The target is a bacterial PilZ domain-containing protein, or possibly one domain of it, and its partner is a 73-residue minibinder.

Target sequence: MNLFSRERRRKERRQRMATVVFTVQSGRDPSRVSSPVTGVVRDLSTLGMSVITPKIAPDGIHVMYDTLMTTRNRVDATVFVEGDPPVHVTGRVVWFRGAEEPKGSYVFGMQFDQPTAEFEEGLNLK

Starting binder: QKRFDRPPTIEEAEEVLEENKDDIIAFAKSVNKDNGYVALKINDDDPDAPIQGPPAGMSRAEALAKGYYFAPQ

This is the structural model for those sequences.
């Protein structure tokens, strides 16, 4: 069996669902940790991800802003890719916006604090 | 009242996901992932600088690996 055949079979795997459970920790007051939120992972790499979420400020703690302070909030997340073990990541949100589908949802992009080798392969996400 | 006063462990996150599986499945079915995104790199030293896109022909996976992130258009 040659390497192209193995690589092609991996690339032909069905699109996989990726979900996330995340919490937000206040950068100003680390004892403030939000309730967990479940969301959908849209893009995923060794360096970061984007997440579609029903909530952008769980328990009043926004995923990005530590309100009028200079300290950014921290996102702690467990990423579940269908068929793979869960992977724990931490990081900071670099952008967010409202989304229309579904109405009232949000999307944000975050950079991981450390490169996450478990995501080195290009994933074909649903 | 709060379930956690610190970030959950992987096992605790698995429990949260299982408890909310019907909700996340319904949410995932309503999500439209087809909206266009552009890979961008923020200049942390100069937030007013033009945000840079990746060189032409770079794949999404390669852009993510090189520190670009995906923002909606």
């Amino acid at each position: 069996m040659n390497l192209f055949s193995r690589e092609r079979r991996r690339k032909e795997r069905r699109q996989r669902m990726a979900t996330v459970v995340f919490t937000v920790q206040s950068g100003r007051d680390p004892s403030r940790v939000s309730s967990p939120v479940t969301g959908v992972v849209r893009d995923l790499s060794t360096l970061g991800m984007s997440v579609i979420t029903p909530k952008i400020a769980p328990d009043g703690i926004h995923v990005m802003y530590d309100t009028l302070m200079t300290t950014r909030n921290r996102v702690d997340a467990t990423v579940f890719v269908e068929g793979d073990p869960p992977v724990h990541v931490t990081g900071r949100v670099v952008w967010f916006r409202g989304a229309e589908e579904p109405k009232g949802s949000y999307v944000f992009g975050m950079q991981f604090d450390q490169p996450t080798a478990e995501f080195e392969e290009g994933l074909n996400l649903k | 009242q709060k379930r956690f006063d610190r970030p959950p462990t992987i096992e605790e996150a698995e429990e949260v996901l299982e408890e909310n599986k019907d909700d996340i499945i319904a949410f995932a079915k309503s999500v439209n992932k087809d909206n266009g995104y552009v890979a961008l790199k923020i200049n942390d030293d100069d937030p007013d600088a033009p945000i840079q896109g990746p060189p032409a022909g770079m794949s999404r996976a390669e852009a993510l690996a090189k520190g670009y992130y995906f923002a909606p258009q």

The site lies mostly on the target's β-strands. The binder's first helix runs from a patch around target Val21 and Phe80 to another around Val40 and Ile52, while its loops and second helix approach target Arg42, Asp43 and Trp95.

All structures and binding changes here are computed predictions, not observations. Each mutant is made from the best design so far and compared with it, and only improvements carry forward.

## Mutant 1: Y69I

Problem: Does Y69I give the target a stronger predicted partner than the starting binder?

Solution: No, an equivalent one. In a binder loop, Tyr69 lies against target Val94 and Trp95, whereas Ile69 meets Gly48. The aromatic ring seems dispensable in this pose.

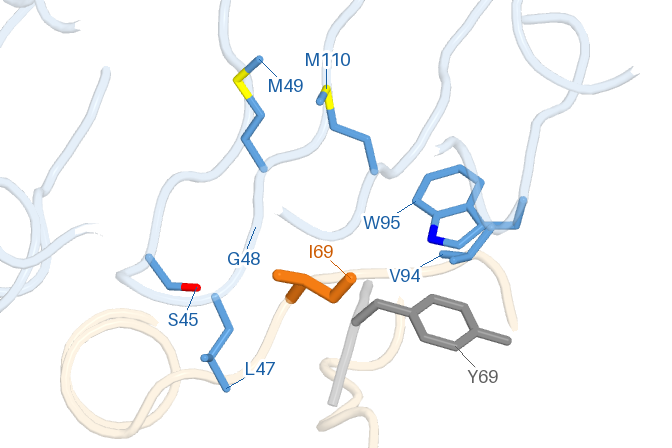
Y69I near target Gly48, Val94 and Trp95, with the old side chain gray, the new one orange and target residues blue. Here and below, any dashes link polar atoms that lie close in one sampled model; the discussion ignores those that don't recur across predictions.

## Mutant 2: A13N

Problem: Is this binder improved by A13N?

Solution: It appears not; predicted binding worsens. Ala13, on the binder's first helix, nestles against target Val21, Thr78 and Phe80. With asparagine the complex cannot be modelled reliably, perhaps because this largely nonpolar patch leaves an amide short of hydrogen-bond partners.

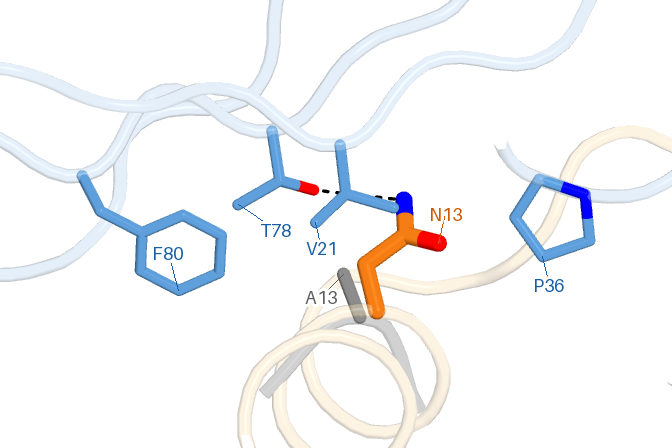
A13N with target Val21, Thr78 and Phe80.

## Mutant 3: E14S

Problem: If E14S were made, would binding suffer?

Solution: No, it is predicted to hold steady. Glu14, on the first helix, touches target Phe80 and Pro86; serine reaches only Phe80. Binder Pro72 also leaves target Trp95 and Arg97. Neither glutamate's length nor its charge looks essential.

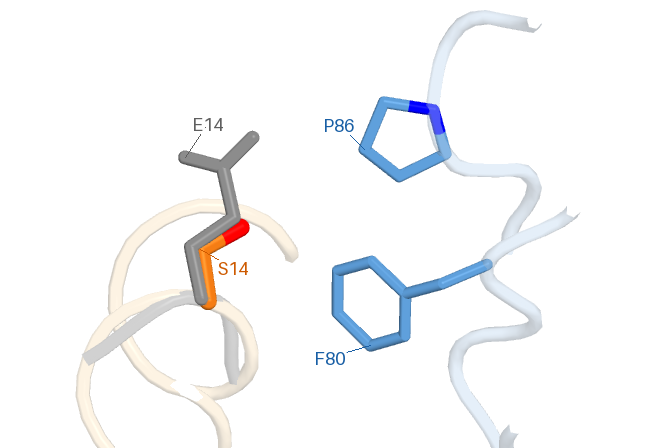
E14S beside target Phe80 and Pro86.

## Mutant 4: I24Q

Problem: What happens to affinity when I24Q is introduced?

Solution: Predicted affinity falls. Ile24, on the first helix, rests on target Thr38 and Gly39, and the glutamine mutant has no dependable pose. Glycine leaves the strand's backbone exposed, and a compact nonpolar side chain may cover it better than a flexible polar one.

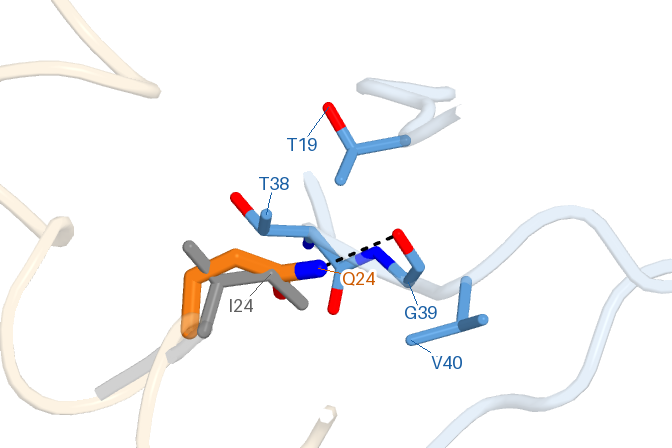
I24Q with target Thr38, Gly39 and Val40.

## Mutant 5: I42A

Problem: Suppose someone swaps in I42A. Is that an upgrade for binding?

Solution: No, the prediction is more of a wash. The binder's loop residue Ile42 only grazes target Val94, and alanine makes no consistent contact, so there is apparently little to lose.

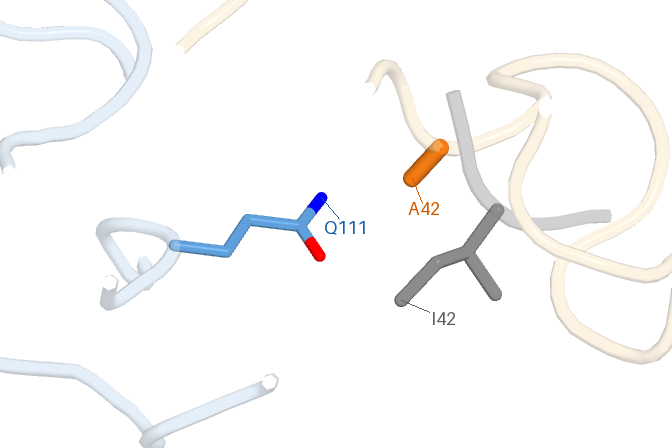
I42A near target Gln111, with the old binder overlaid on the new pose.

## Mutant 6: K33Q

Problem: Does K33Q give the target a stronger partner?

Solution: No, a weaker one is predicted. From a binder loop, Lys33 hydrogen-bonds to the backbone of target Val41 and Lys126 and lies against Arg42 and Lys126. Glutamine leaves the pose uncertain; being shorter and uncharged, it may fail to sustain those bonds.

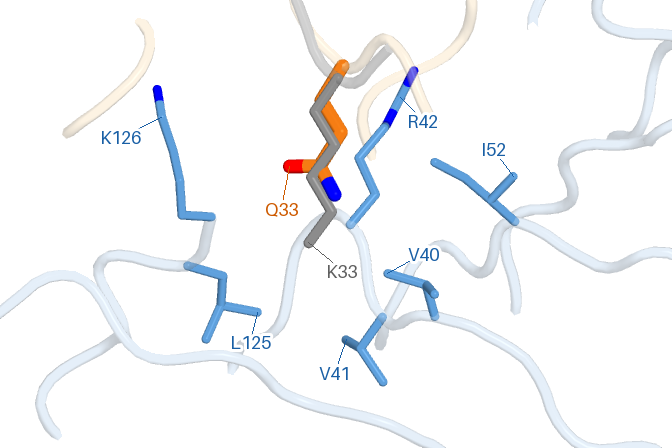
K33Q with target Val41, Arg42 and Lys126.

## Mutant 7: F27T

Problem: Is this binder improved by F27T?

Solution: It appears not; computed binding worsens. Phe27, on the first helix, sits among target Val40, Ile52, Thr53, Pro54, Pro102 and Ser105. No trustworthy pose emerges with threonine, which is probably too small and polar to fill this mostly hydrophobic pocket.

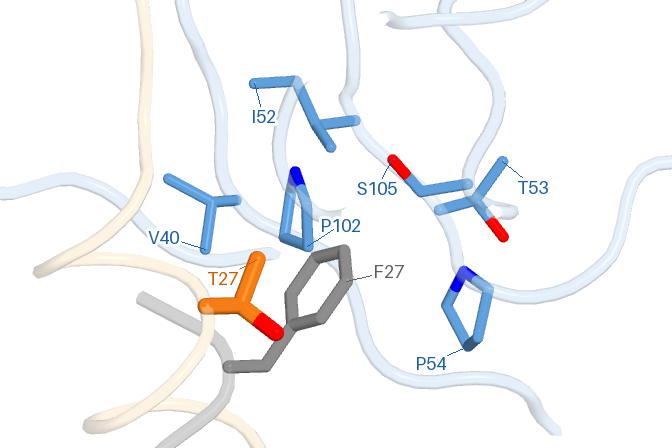
F27T among target Val40, Ile52, Pro54 and Pro102.

## Mutant 8: P50A

Problem: If P50A were made, would binding suffer?

Solution: No, predicted binding actually improves. Pro50, in a binder loop, has no lasting target contact, while Ala50 meets target Met49 and the pose shifts. Binder Val38 now touches target Val40, and binder Leu40 gains contact with target Ala18 and a backbone hydrogen bond to Arg16. Meanwhile, binder Asn32 releases target Glu101, and binder Tyr37 leaves target Arg42.

Proline restricts the backbone and cannot donate a hydrogen bond, so replacing it may let the loop settle differently. P50A carries forward.

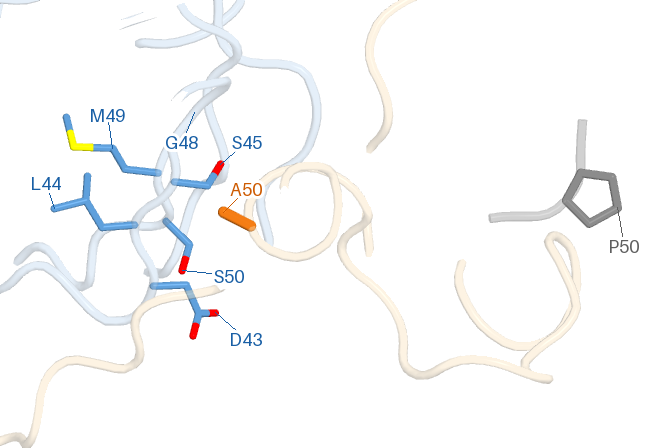
P50A near target Gly48, Met49 and Ser50, with the old binder overlaid on the new pose.

## Mutant 9: A13M

Problem: What happens to affinity when A13M is introduced?

Solution: Predicted affinity holds steady. Methionine keeps alanine's contacts with target Val21 and Thr78 and trades Phe80 for Phe22. Binder Pro7 and Ile24 also reach target Gln25 and Thr19, respectively. Since this larger residue is tolerated, asparagine's trouble was more likely polarity than size.

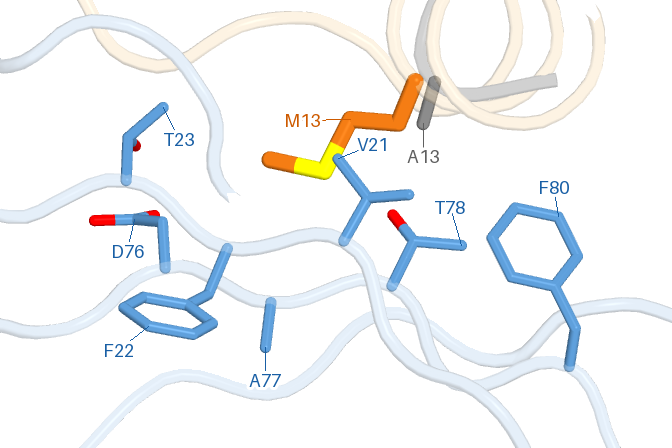
A13M with target Val21, Phe22, Thr78 and Phe80.

## Mutant 10: A39P

Problem: Suppose someone swaps in A39P. Is that an upgrade for binding?

Solution: Yes, a predicted upgrade. The binder's loop residue Ala39 rests on target Gln15, whereas proline only brushes Arg16 and Arg42. These contacts do not explain the gain, though proline might stiffen the loop beside binder Leu40 in a useful shape. A39P joins P50A.

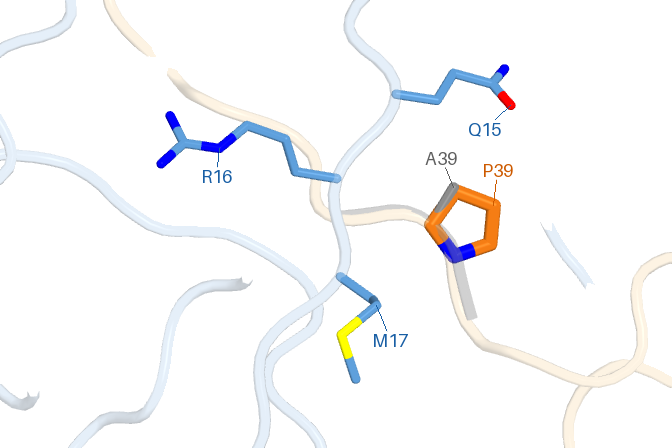
A39P beside target Gln15, Arg16 and Met17.

## Mutant 11: A28R

Problem: Does A28R give the target a stronger partner than the best design so far?

Solution: No, the model predicts an equivalent one. On the first helix, Ala28 touches target Phe4. Arginine instead lies against Met17 and Val40 and hydrogen-bonds to Thr19 and the Ala18 backbone. Binder Leu17 and Ile24 gain target Thr19, but Ile24 loses target Val40 and binder Ala71 loses target Arg72. The gains and losses may cancel.

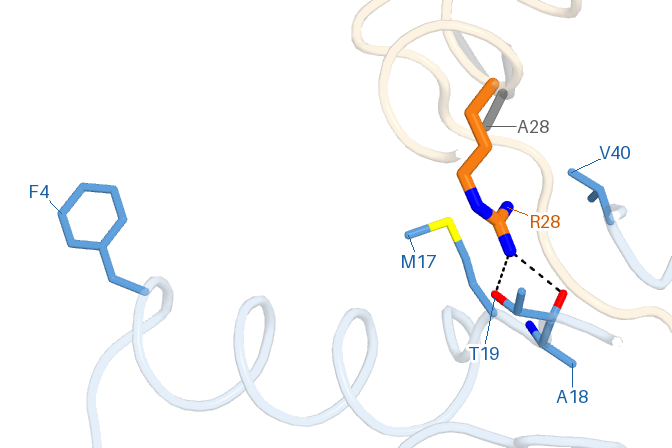
A28R with target Phe4, Met17, Ala18, Thr19 and Val40.

## Mutant 12: N35H

Problem: Is this binder improved by N35H?

Solution: It appears not; predicted binding is unchanged. Neither residue at this loop position keeps steady contact with the target. Binder Ala50 loses a hydrogen bond with target Trp95, at no evident cost.

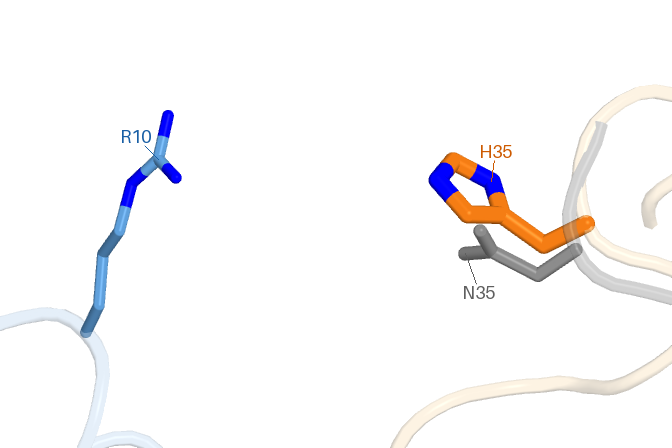
N35H near target Arg10.

## Mutant 13: R6E

Problem: If R6E were made, would binding suffer?

Solution: Yes, it is predicted to suffer. In the binder's opening loop, arginine and glutamate alike merely skim target Val33. Elsewhere, binder Ile10, Ile24 and Leu40 lose target Thr78, Val40 and Met17, respectively. The charge reversal may act indirectly, since local contacts offer no explanation.

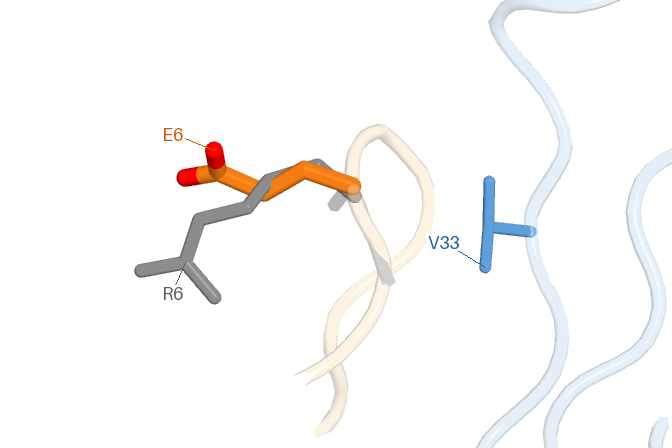
R6E beside target Val33.

## Mutant 14: Y69I

Problem: What happens to affinity when Y69I is introduced alongside P50A and A39P?

Solution: Predicted affinity rises. Binder Tyr69 now lies against target Phe96, with a hydrogen bond between their backbones, and isoleucine keeps both interactions. Unchanged contacts cannot explain the gain, but β-branched isoleucine favors the extended backbone that such pairing needs. That could be why a swap that was neutral in the starting pose helps here. Y69I carries forward.

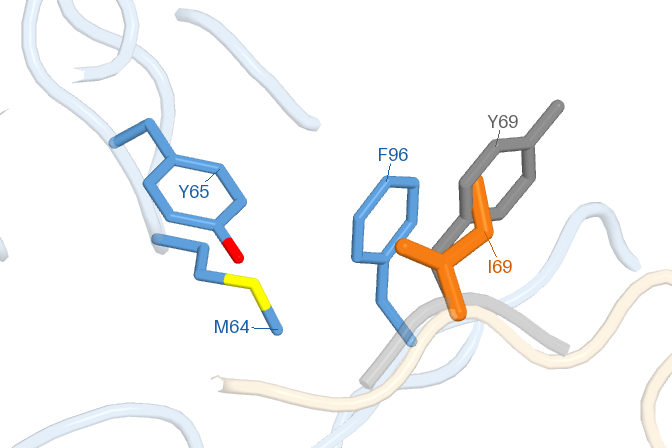
Y69I with target Met64, Tyr65 and Phe96.

## Mutant 15: R6L

Problem: Suppose someone swaps in R6L. Is that an upgrade for binding?

Solution: No, a predicted downgrade. Leucine loses arginine's faint contact with target Val33, while binder Pro7 leaves Val33 and binder Glu14 leaves target Pro86. With both acidic and nonpolar replacements faring worse, arginine may contribute through its charge or by shaping the loop.

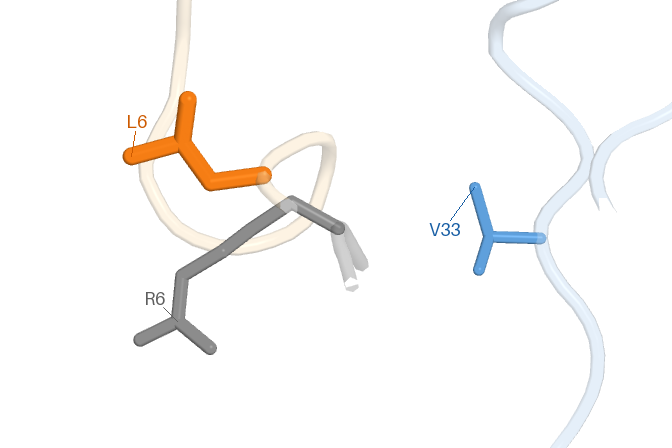
R6L beside target Val33.

## Mutant 16: K66E

Problem: Does K66E give the target a stronger partner?

Solution: No, a weaker one is expected. On the binder's second helix, residue 66 hydrogen-bonds through its backbone to target Arg97 either way. Glutamate forms no salt bridge with that arginine, and distant binder Pro7 loses target Val33. The contacts leave the cause unclear.

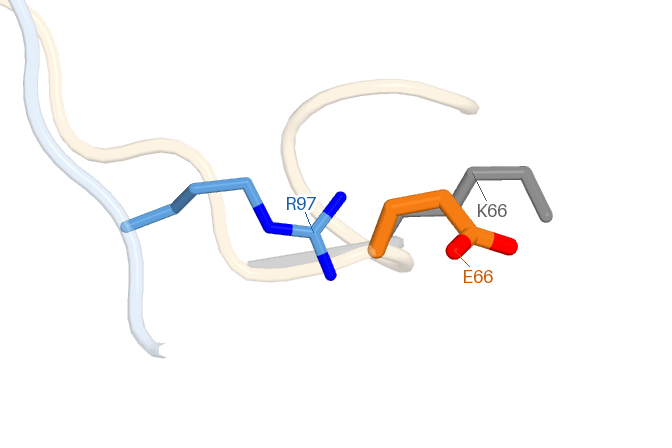
K66E beside target Arg97.

## Mutant 17: N43K

Problem: Is this binder improved by N43K?

Solution: It appears not; computed binding stays level. Lysine preserves this loop residue's backbone hydrogen bond with target Leu44 and adds packing and a salt bridge with target Asp43. Binder Asp44 also escapes the like charge of target Glu121. However, binder Glu14 leaves target Pro86, and binder Ala50 loses its bond with target Trp95. A salt bridge must repay the cost of shedding water, which may limit its benefit.

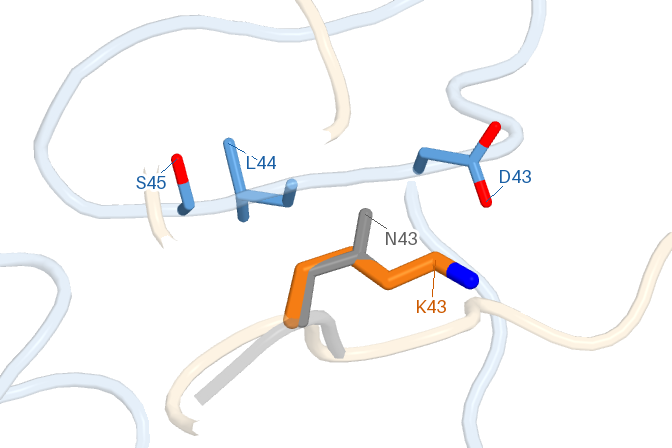
N43K with target Asp43, Leu44 and Ser45.

## Mutant 18: F27M

Problem: If F27M were made, would binding suffer?

Solution: Yes, the model predicts it would. Methionine retains target Val40, Ile52, Pro54 and Pro102 but misses Thr53 and Ser105. Binder Ser30 gains a hydrogen bond to target Glu101, while binder Ile10 loses target Thr78 and His88, and binder Glu14 loses target Pro86. Together with F27T, this suggests the pocket prefers a broad, rigid ring, and that hydrophobicity alone is insufficient.

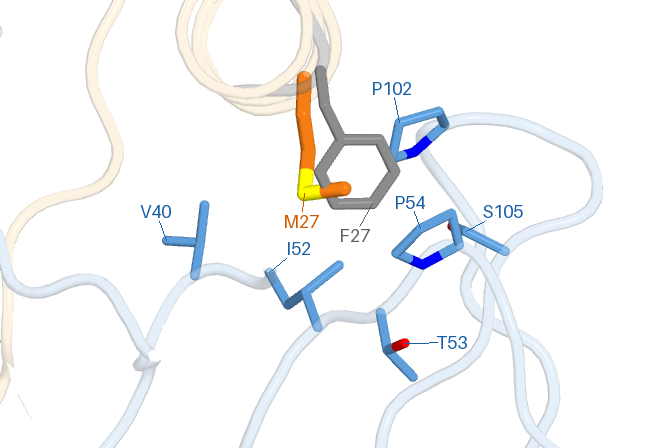
F27M among target Val40, Ile52, Thr53, Pro54, Pro102 and Ser105.

## Mutant 19: I24Y

Problem: What happens to affinity when I24Y is introduced?

Solution: Predicted affinity falls. Binder Ile24 covers target Thr38, Gly39 and Val40. Tyrosine touches and hydrogen-bonds to Thr19 but gives up Gly39, and binder Glu14 leaves target Pro86. Like glutamine, tyrosine is longer and polar at its tip, and probably fits this surface less closely.

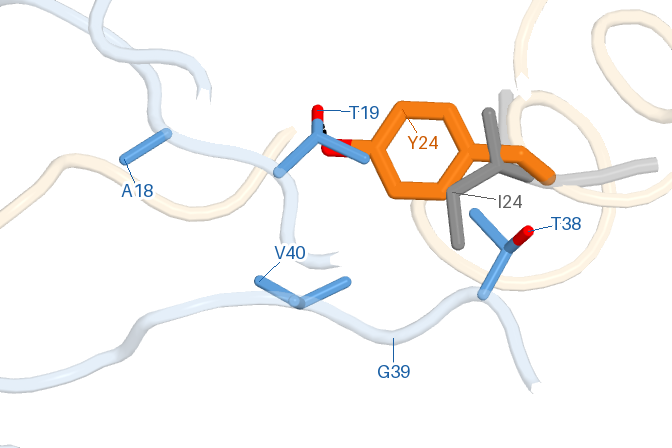
I24Y with target Thr19, Thr38, Gly39 and Val40.

## What this target wants

The best design overall combines P50A, A39P and Y69I. Its predicted binding is far better than the starting binder's, and its interface is modelled with confidence.

Final binder: QKRFDRPPTIEEAEEVLEENKDDIIAFAKSVNKDNGYVPLKINDDDPDAAIQGPPAGMSRAEALAKGYIFAPQ

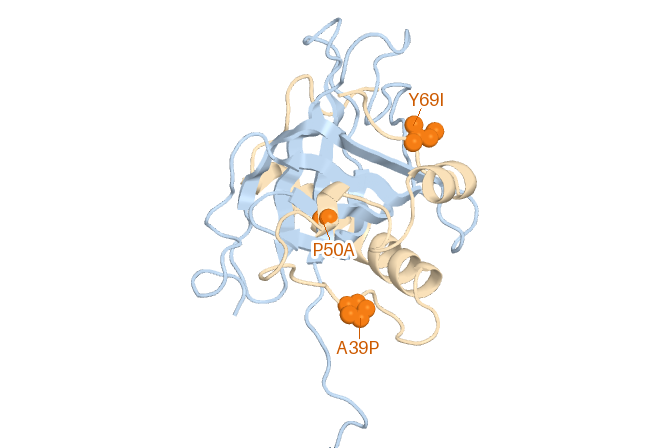
The final complex, with the target pale blue, the binder pale orange and side chains that differ from the start as orange spheres.

Along the binder's first helix, the predictions favor nonpolar side chains that fit closely: phenylalanine at 27 in the pocket around target Ile52, isoleucine at 24 over target Gly39, and alanine or methionine at 13 against target Val21.

In the loops, they favor backbone pairing supported by nonpolar packing. Binder Leu40, Lys41 and Asn43 form backbone hydrogen bonds with target Arg16, Arg42 and Leu44, while binder Ile69 and Ala71 pair with target Phe96 and Val94. Alanine at 50, proline at 39 and, in this pose, isoleucine at 69 are preferred, plausibly for their effects on backbone shape.

The predictions also favor keeping binder Arg6 and Lys66, for unclear reasons, and Lys33, although it was tested only in the starting pose and makes no final target contact. They argue against polar replacements at binder positions 13 and 24, giving up the ring at 27, and assuming that an extra hydrogen bond or salt bridge is enough to improve a design.